# Redesigning an antibody Fv against a Marinimicrobia SGNH esterase

The target was an SGNH hydrolase-type esterase domain-containing protein from a Marinimicrobia bacterium.

Target sequence: MATSFRILCMGDSITDAGRTNDTPPLGDGYVSRLKNIIETHHPSLLFDILNKGICGNTIEGLALRWQRDVLDLAPNLLTLLIGINDANVTQNHPSPEEKRISHFLELYDTLIRQTQDALPKTSIVLMTPFYICKDTLIPVLKTTEKMVWGILDLSARYALPCLNLHALFNSLLDESPENRWASDRVHPTPEGHTLIAQTLYNALIQHHFIRR

Starting Fv, numbered sequentially along each chain: VH: QVQLQQSDAELVKPGASVKISCKASGYTYSGYSIHWVKQKPEQGLEWIGYIFPEDGTTKYNEKFKGKATLTADKSSSTAYMQLNSLTSEDSAVYFCKMKLFNYWGQGTTLTVSS VL: DIVMTQSQKFMSTSLGNRVSVTCKASQNIVSFLAWFQQKPGQSPKTLIYSANERKSGVPDRFTGSGSGTDFTLTINNVQSEDLAEYFCQQQLELRLTFGGGTKLEIK

Structure prediction before any mutation:
Amino acid sequence: MATSFRILCMGDSITDAGRTNDTPPLGDGYVSRLKNIIETHHPSLLFDILNKGICGNTIEGLALRWQRDVLDLAPNLLTLLIGINDANVTQNHPSPEEKRISHFLELYDTLIRQTQDALPKTSIVLMTPFYICKDTLIPVLKTTEKMVWGILDLSARYALPCLNLHALFNSLLDESPENRWASDRVHPTPEGHTLIAQTLYNALIQHHFIRR
Amino acid sequence: QVQLQQSDAELVKPGASVKISCKASGYTYSGYSIHWVKQKPEQGLEWIGYIFPEDGTTKYNEKFKGKATLTADKSSSTAYMQLNSLTSEDSAVYFCKMKLFNYWGQGTTLTVSS
Amino acid sequence: DIVMTQSQKFMSTSLGNRVSVTCKASQNIVSFLAWFQQKPGQSPKTLIYSANERKSGVPDRFTGSGSGTDFTLTINNVQSEDLAEYFCQQQLELRLTFGGGTKLEIK
């Protein structure tokens, strides 16, 4: 009996993408698109793709359910896309921005360590939060960028692949409108989700997490 | 308030070694990187490498491999850079920098006298 | 490596004038750029990060602009204390790379 390769996508509403409305519960975002891409290119391999996004989650929300929704499921590959809700909460929070960003990064670091300790054979791919806007003076965009800096530090320290989705989407705005990629600067359009899925798939191939 | 306090200026003889310190304070997150930068008089800034004090992970500019050794003491929140086999070309001001939030140390002047 | 280029090595101006220091990146770095001021005998001080965000305590006569590959630091109403060297740095990659610097002189 061939053992399936389990890919678990963890995150917030961008990952959730209405997953509870579908069977299987993959949603209509980048997770379901990733499944389609993988099945098209690797029809002889058995994959088990799980969507564990929950709308509205911050890093704290992930930490509260990490045992149940990640560690107990023991994926072969974990993707993590989180931070935009933490950036939004920071805008009106009584604590200073630097303290809020530090708290976010400490929890992020803790989740990586817990996963490596409990699941030493699990591959981890980091995906940065993003805010898609031509106006770079917007405060939530600035907070998001600082979180991206910290996630890039974590990627380097743990030698983990990291998709800088914030830089990717915003690099496209010279030649495309914002609403091509996200309806509200945060939630991707179908085309935005396709870009995320293709970028993730390419990284999985590049890092040899999926063999042909 | 984050502060990076570096050790005092050093005057050393050629061939010696020196160890420069950078103590970080005023923050709660320990997962930051500390970068070291060299600046000779009237010259630009040159990246030496970084260290993560939390676990000792380092990366070096190839030019400084063998010249610089980066270490850290997690309990004192202090990063160190040791420079070996000193020559007059090593006379410079050396800065530590916390990349996250862009804080600079005050600099440590090293003079290697012939 | 991301190469940062400041083509203007020296600039001269008069008190009260406006000056613009330019920086070009060898690849698209979106808004991941910082500007530093270094006065003679002092450590660098961060003026601007994320291309256009002033660090706390920096006077509003300093403004950053640009995205992608072309960036500008503008100093309005130049003051005598602005006599310094100005460097750009990319913030996209962990390996730090710096522009060569632009020295501002006051006539």
């Amino acid at each position: 009996m061939a053992t399936s390769f389990r890919i678990l996508c963890m995150g917030d509403s961008i990952t959730d993408a209405g997953r509870t409305n579908d069977t299987p519960p993959l949603g209509d975002g980048y997770v379901s698109r990733l499944k389609n891409i993988i099945e098209t290119h690797h029809p002889s391999l058995l994959f088990d793709i799980l969507n564990k996004g929950i709308c509205g989650n911050t890093i704290e929300g992930l930490a509260l359910r990490w045992q149940r929704d990640v560690l107990d499921l023991a994926p072969n590959l974990l993707t993590l896309l989180i931070g935009i809700n933490d950036a939004n909460v920071t805008q009106n929070h009584p604590s200073p921005e630097e303290k809020r960003i530090s708290h976010f990064l400490e929890l992020y670091d803790t989740l990586i360590r817990q996963t490596q300790d409990a699941l030493p054979k699990t591959s981890i791919v980091l995906m940065t939060p993003f805010y898609i806007c031509k106006d770079t003076l917007i405060p939530v965009l600035k907070t998001t960028e600082k979180m991206v800096w910290g996630i890039l530090d974590l990627s380097a320290r743990y030698a983990l692949p990291c998709l800088n989705l914030h830089a990717l989407f915003n690099s496209l705005l010279d030649e495309s409108p914002e609403n091509r990629w996200a309806s509200d600067r945060v939630h991707p359009t179908p085309e935005g989700h396709t870009l995320i899925a293709q970028t993730l798939y390419n990284a999985l191939i590049q890092h040899h997490f999926i063999r042909r | 308030q984050v502060q990076l306090q570096q050790s005092d200026a050093e005057l050393v003889k050629p061939g010696a070694s020196v160890k420069i310190s950078c103590k970080a304070s005023g923050y709660t997150y320990s997962g930051y990187s500390i970068h070291w930068v060299k600046q000779k008089p009237e010259q630009g800034l040159e990246w030496i490498g970084y260290i993560f004090p939390e676990d000792g992970t380092t990366k070096y500019n190839e030019k400084f491999k063998g010249k610089a050794t980066l270490t850290a003491d997690k309990s004192s929140s202090t990063a160190y850079m040791q420079l070996n086999s000193l020559t007059s070309e090593d006379s410079a001001v050396y800065f530590c920098k916390m990349k996250l939030f862009n804080y600079w140390g005050q600099g440590t002047t090293l003079t290697v006298s012939s | 490596d991301i190469v940062m280029t400041q083509s203007q090595k020296f600039m001269s101006t008069s008190l009260g004038n406006r000056v613009s220091v330019t920086c070009k990146a060898s690849q698209n770095i979106v808004s991941f750029l910082a500007w530093f001021q270094q006065k003679p005998g002092q450590s660098p001080k961060t003026l601007i990060y994320s291309a256009n965000e002033r660090k706390s305590g920096v006077p509003d006569r300093f403004t950053g602009s640009g995205s992608g590959t072309d960036f500008t630091l503008t100093i309005n109403n130049v003051q005598s204390e602005d006599l310094a060297e100005y460097f750009c740095q990319q913030q996209l990659e962990l390996r730090l790379t710096f522009g060569g610097g632009t020295k501002l002189e006051i006539k």

All structures and binding outcomes here are computational predictions, and none was measured.

## Round 1: VH Ser33Leu and VL Phe32Tyr

VH Ser33 grazed target Asp153, and VL Phe32 lay against target Val148, Trp149 and His166. Predicted binding after the two changes remained comparable, so the starting design stayed the current lead.

Leu33 still only grazed Asp153. Tyr32 kept Trp149 but traded Val148 and His166 for Glu145, while VH Thr28 and Ser30 gained hydrogen bonds to target Ser102 and Glu106, respectively. Gains and losses may have cancelled.

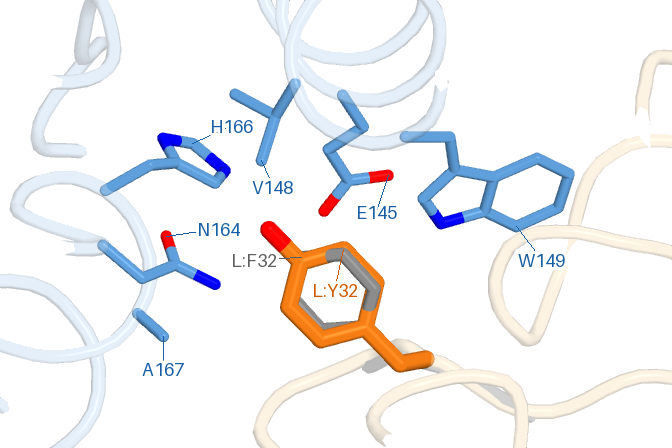
VL Phe32Tyr near target Glu145, Val148, Trp149 and His166, with the old side chain gray, the new one orange and target residues blue. In every panel, a dashed line is a polar contact in that particular model; the text goes by what most predictions agree on, which may be fewer bonds.

## Round 2: VH Tyr32Pro and VL Gln91Met

VH Tyr32 had no steady target contact, and VL Gln91 in CDR-L3 rested on target Trp149. The variant was predicted to engage the target more tightly and became the current lead.

Met91 stayed on Trp149, offering the indole a less polar partner. Pro32 only brushed target Asp153, but neighbouring VH Ser33 gained a backbone hydrogen bond to it, and VL Leu94 reached target Leu152. Proline may have steadied CDR-H1, though either change could have contributed.

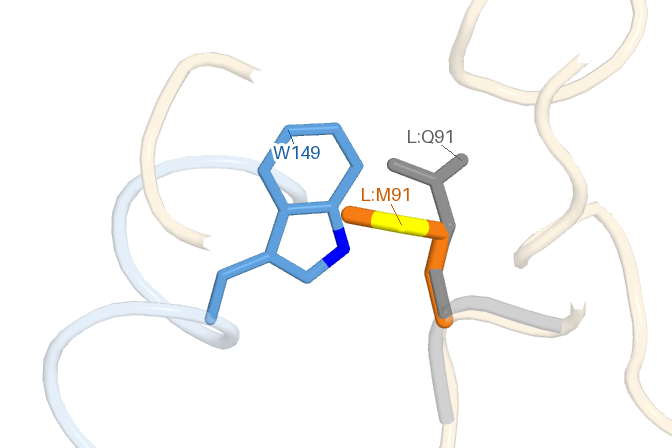
VL Gln91Met beside target Trp149.

## Round 3: VH Phe101Val and VL Asn28Phe

VH Phe101 in CDR-H3 covered target Glu98 and Ile101, and VL Asn28 touched target Ser171. By the model's reckoning, this variant was a far weaker binder than the current lead, and it was dropped.

It could not be placed reliably on the target. Valine may have been too short to replace the ring, or Phe28 too bulky.

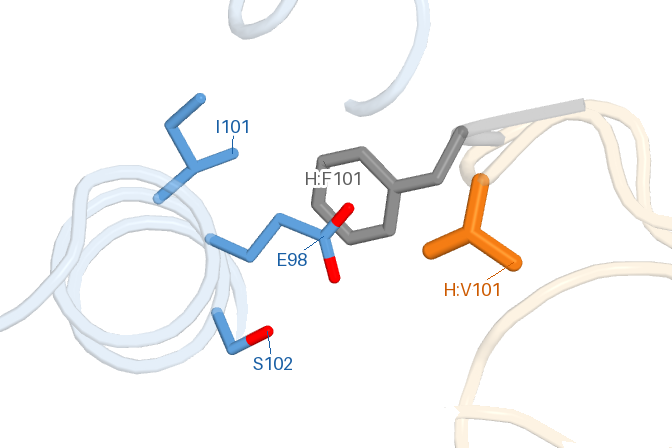
VH Phe101Val laid onto the earlier design's pose, near target Glu98, Ile101 and Ser102.

## Round 4: VH Gly31Arg and VH Phe101Tyr

VH Gly31 skimmed target Arg157, while VH Phe101 met target Glu98 and Ile101. With these changes, modelled binding appeared diminished, and neither was kept.

Arg31 formed a salt bridge with target Asp109 but sat close to target Arg113 and Arg157, where repulsion probably offset it. Tyr101 lost Ile101, and VH Tyr103 lost its hydrogen bond to Glu98, so the added hydroxyl may also have been costly.

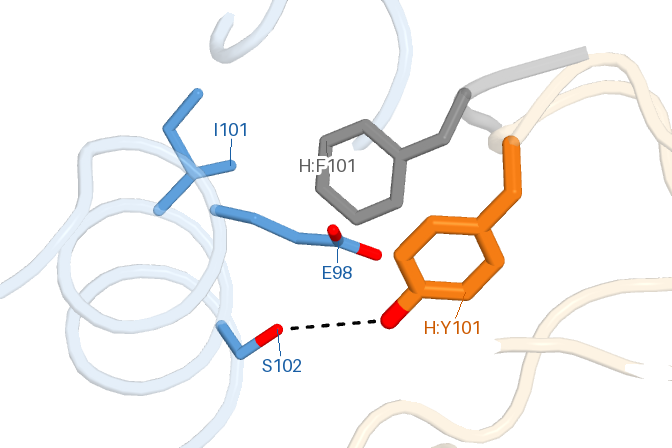
VH Phe101Tyr near target Glu98, Ile101 and Ser102.

## Round 5: VL Val30Asp and VL Met91Trp

VL Val30 sat against target Ala167 and Ser171, and VL Met91 against target Trp149. The computed call was a large loss, so the current lead stood.

No trustworthy complex emerged. Aspartate put a charge where valine had made nonpolar contact, and tryptophan added considerable bulk; either could have unsettled the fit.

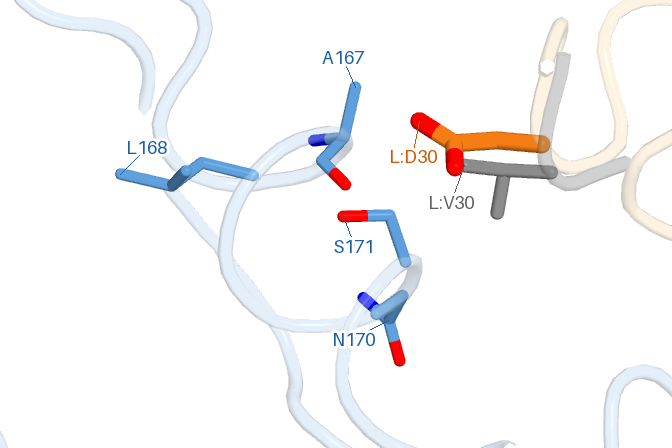
VL Val30Asp laid onto the earlier design's pose, near target Ala167, Leu168, Asn170 and Ser171.

## Round 6: VH Ser33Lys and VH Phe101Ile

VH Ser33 hydrogen-bonded to target Asp153 through backbone and side chain, and VH Phe101 rested on target Glu98 and Ile101. Predicted binding deteriorated sharply, and the pair was discarded.

The binding geometry was too uncertain to read. Removing the serine hydroxyl could have mattered, as could again replacing the flat ring with a branched aliphatic side chain.

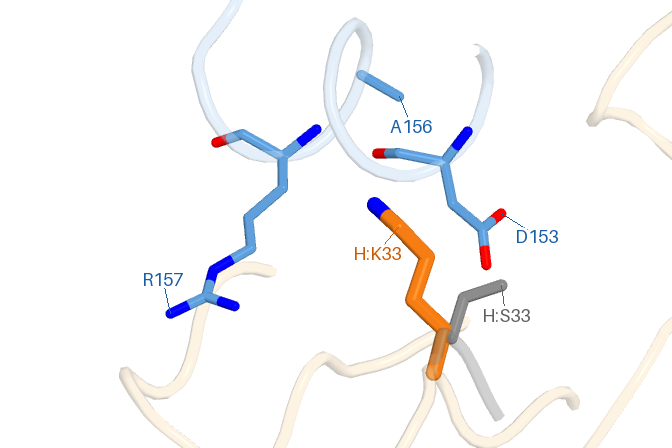
VH Ser33Lys laid onto the earlier design's pose, near target Asp153, Ala156 and Arg157.

## Round 7: VH Thr57Val and VL Met91Gln

VH Thr57 in CDR-H2 just reached target Arg157, and VL Met91 leaned on target Trp149. The variant was expected to engage the target about as tightly as the current lead, which was retained.

Val57 made glancing contact with target Ala156 and Arg157, and the restored Gln91 only brushed Trp149. Either methionine mattered little or valine compensated for its removal.

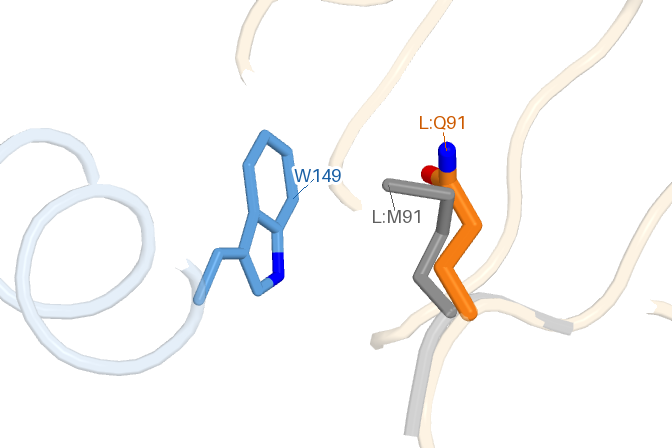
VL Met91Gln beside target Trp149.

## Round 8: VH Tyr50Glu and VL Asn28Thr

VH Tyr50 lightly touched target Ala156, and VL Asn28 lay against target Ser171. The model rated this variant a much weaker binder, and it went no further.

Glu50 placed a carboxylate near target Asp153, and VH Ser33 lost a hydrogen bond to that residue. Repulsion seemed the likeliest cause, although Thr28 also drew back from Ser171.

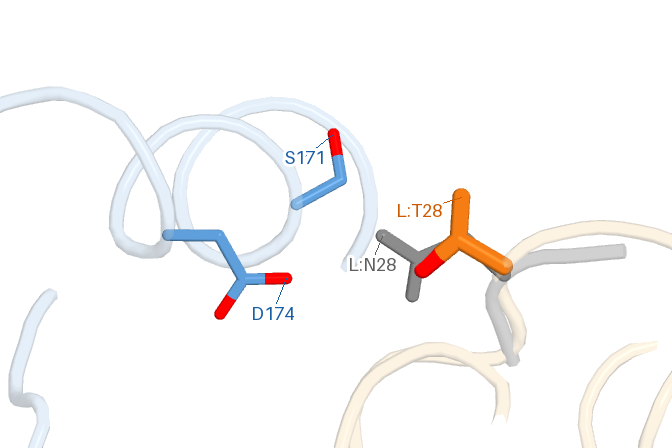
VL Asn28Thr near target Ser171 and Asp174.

## Round 9: VH Phe52Arg and VH Glu54Gln

In CDR-H2, VH Phe52 spanned target Asp153, Ala156 and Arg157, and VH Glu54 also met Arg157. With both replaced, predicted binding appeared greatly diminished, leaving the current lead in place.

Arg52 retained only Arg157, setting like charges together, and Gln54 hardly reached it. The pair removed both an aromatic face and a negative charge from beside that arginine, probably a poor match for its guanidinium.

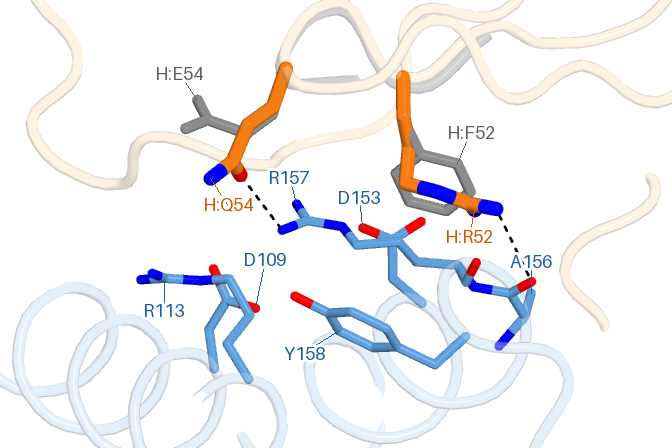
VH Phe52Arg and Glu54Gln near target Asp153, Ala156 and Arg157.

## Round 10: VL Ser31Thr and VL Glu93Thr

VL Ser31 in CDR-L1 hydrogen-bonded to target Glu145, whereas VL Glu93 made no lasting contact. The computed call was a gain, and both changes entered the current lead.

Thr31 preserved the hydrogen bond and added contact with target Thr136, plausibly through its extra methyl group. VL Phe32 also reached Glu145. Thr93 stayed clear of the target, so the contacts did not explain any part it played.

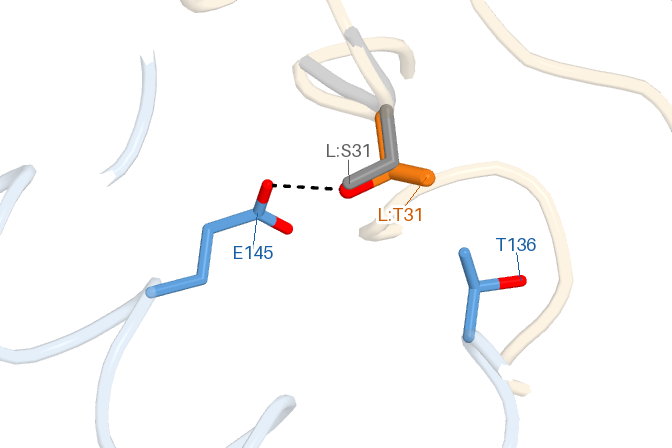
VL Ser31Thr near target Thr136 and Glu145.

## Round 11: VH Tyr29Ser and VL Ser50Asp

VH Tyr29 stretched across target Ser102, Leu105 and Glu106. VL Ser50 in CDR-L2 hydrogen-bonded to target Glu145 and, through a backbone interaction, to Lys142. Modelled binding deteriorated severely, and neither change was adopted.

Ser29 reached only Glu106, giving up most of the ring's footprint. Asp50 gained a salt bridge to Lys142 but faced the like charge of Glu145 in place of a hydrogen bond. Both effects could have hurt.

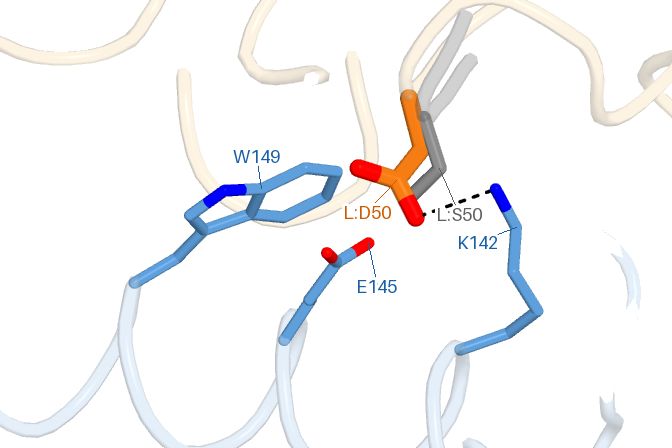
VL Ser50Asp near target Lys142, Glu145 and Trp149.

## Round 12: VH Thr57Val and VH Lys99Phe

VH Thr57 grazed target Arg157, and VH Lys99 in CDR-H3 had no consistent target partner. The variant was predicted to engage the target more tightly and took over as the current lead.

Phe99 settled against target Trp149 and Leu152, and Val57 against Arg157. VL Ser50 gained contact with Trp149, and VL Met91 a backbone hydrogen bond to it. Swapping an unengaged charge for a ring on a hydrophobic patch was the likelier driver, since Val57 had brought no net gain in round 7, albeit with a different partner change.

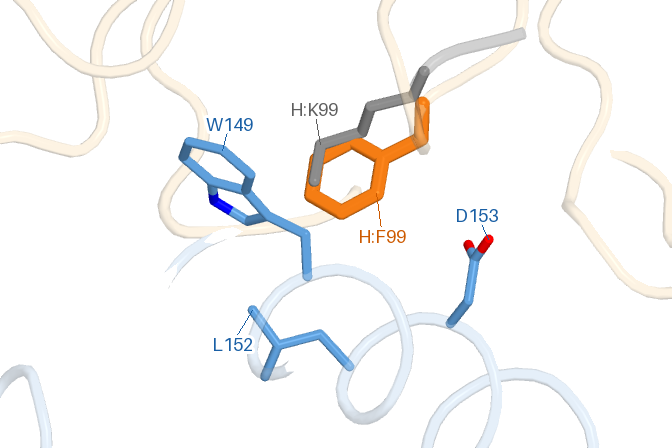
VH Lys99Phe near target Trp149, Leu152 and Asp153.

## Round 13: VH Asp55Asn and VH Phe99Leu

VH Asp55 formed a salt bridge with target Arg157, and VH Phe99 touched target Trp149 and Leu152. By the model's reckoning, this variant was a weaker binder, so the current lead was kept.

Asn55 exchanged the salt bridge for a hydrogen bond to the Arg157 backbone, and Leu99 held Trp149 but lost Leu152. Charge and reach may both have mattered.

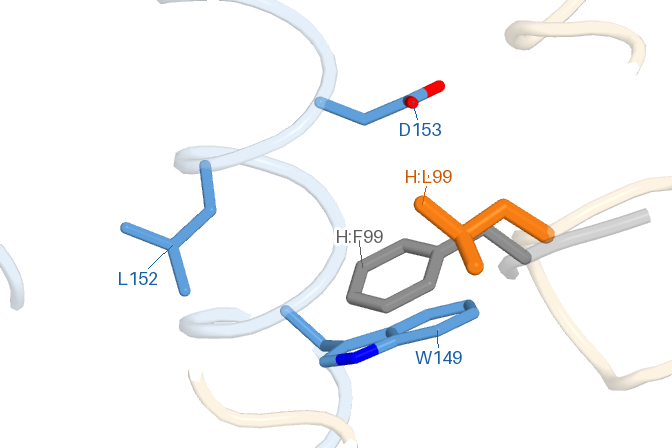
VH Phe99Leu near target Trp149, Leu152 and Asp153.

## Round 14: VH Gly31Ala and VL Ser50Arg

VH Gly31 skimmed target Arg157, while VL Ser50 hydrogen-bonded to target Lys142 and Glu145 and touched Trp149. In the presence of these changes, computed binding appeared reduced, and they were set aside.

Ala31 remained marginal. Arg50 formed a salt bridge with Glu145 and bonded to the backbone of target Thr136, but it and VL Asn52 lost their hydrogen bonds to Lys142. Between opposite charges, a small neutral hydroxyl probably suited better than either arginine or aspartate.

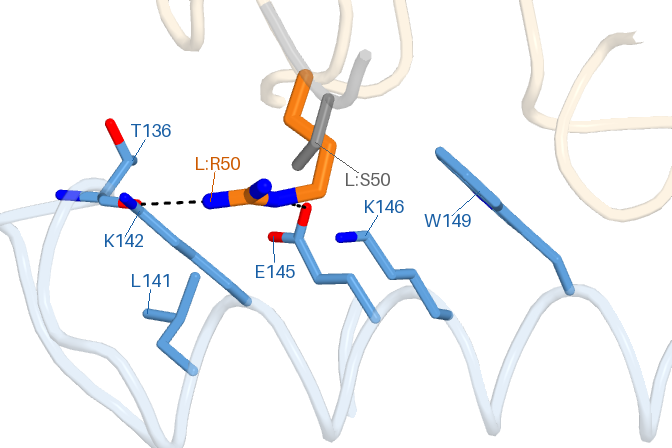
VL Ser50Arg near target Thr136, Lys142, Glu145 and Trp149.

## Round 15: VH Phe101Arg and VL Met91Trp

VH Phe101 covered target Glu98 and Ile101, and VL Met91 lay on target Trp149 with a backbone hydrogen bond. The predicted call was a loss, and the current lead stood.

Arg101 paired with Glu98 but abandoned Ile101, while VH Tyr103 lost its hydrogen bond to Glu98 and VH Leu100 left target Leu105. Trp91 kept the Trp149 contact without the hydrogen bond. The salt bridge apparently did not repay these losses.

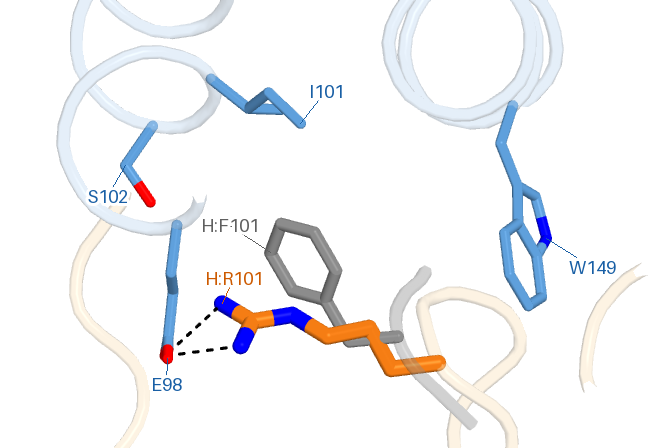
VH Phe101Arg near target Glu98, Ile101, Ser102 and Trp149.

## Round 16: VH Tyr29Gln and VH Ser33Lys

VH Tyr29 lay along target Ser102, Leu105 and Glu106, and VH Ser33 hydrogen-bonded to target Asp153. Predicted binding deteriorated greatly, and neither change was carried forward.

Gln29 hydrogen-bonded to Glu106 but, like serine earlier, left Ser102 and Leu105. Lys33 replaced the serine's hydrogen bonds with a salt bridge to Asp153. VH Leu100 also lost Leu105 and VL Tyr49 lost target Trp149, suggesting that the new polar pairings came at the expense of hydrophobic packing.

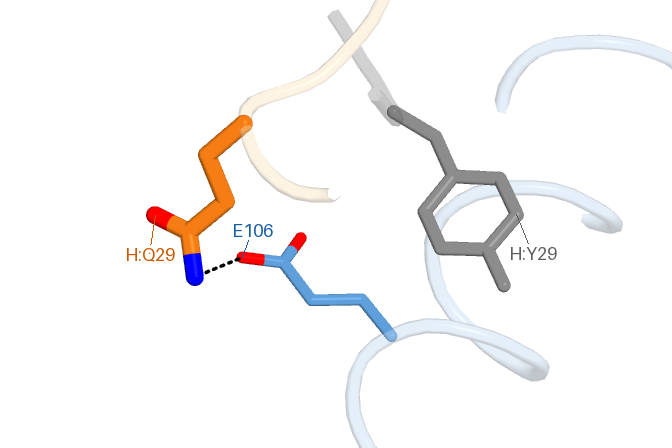
VH Tyr29Gln beside target Glu106, with the old binder laid onto the new pose.

## The final design and what the target favors

The best design came from round 12 and carried VH Tyr32Pro, Thr57Val and Lys99Phe with VL Ser31Thr, Gln91Met and Glu93Thr. It was predicted to bind far better than the start, with a confidently modelled interface.

Final sequence: VH: QVQLQQSDAELVKPGASVKISCKASGYTYSGPSIHWVKQKPEQGLEWIGYIFPEDGVTKYNEKFKGKATLTADKSSSTAYMQLNSLTSEDSAVYFCKMFLFNYWGQGTTLTVSS VL: DIVMTQSQKFMSTSLGNRVSVTCKASQNIVTFLAWFQQKPGQSPKTLIYSANERKSGVPDRFTGSGSGTDFTLTINNVQSEDLAEYFCQQMLTLRLTFGGGTKLEIK

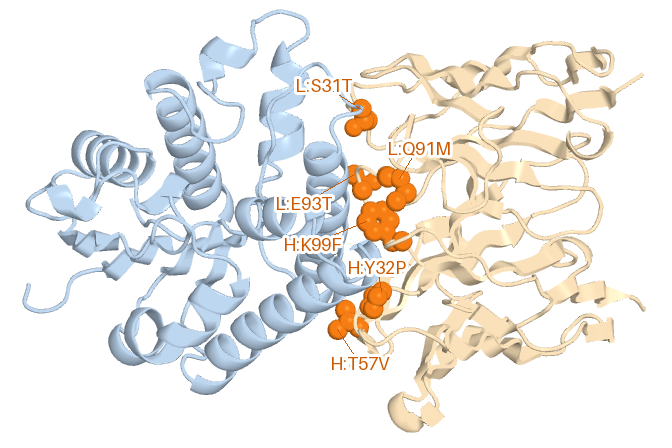
The whole final complex, with the target pale blue, the binder pale orange and side chains that differ from the start as orange spheres.

Since changes came in pairs, preferences at single positions remain inferences. The predictions favored enclosing target Trp149 and Leu152 with nonpolar side chains: VH Phe99 and Leu100, and VL Phe32, Tyr49, Met91 and Leu94. On the helix bearing target Glu98, Ile101 and Leu105, they favored aromatics at VH 29, 101 and 103, and every variant replacing VH Tyr29 or Phe101 fared worse. Target Arg157 appeared best served by VH Phe52 and the acidic VH Asp55, and target Ala167 by the small, nonpolar VL Val30.

Elsewhere the predictions favored small hydroxyl side chains: VH Ser33 at target Asp153, VL Thr31 at target Glu145, and VL Ser50 between target Lys142 and Glu145. They argued against positive charge beside Arg157, negative charge beside Asp153 or Glu145, and giving up existing packing or hydrogen bonds for a new salt bridge.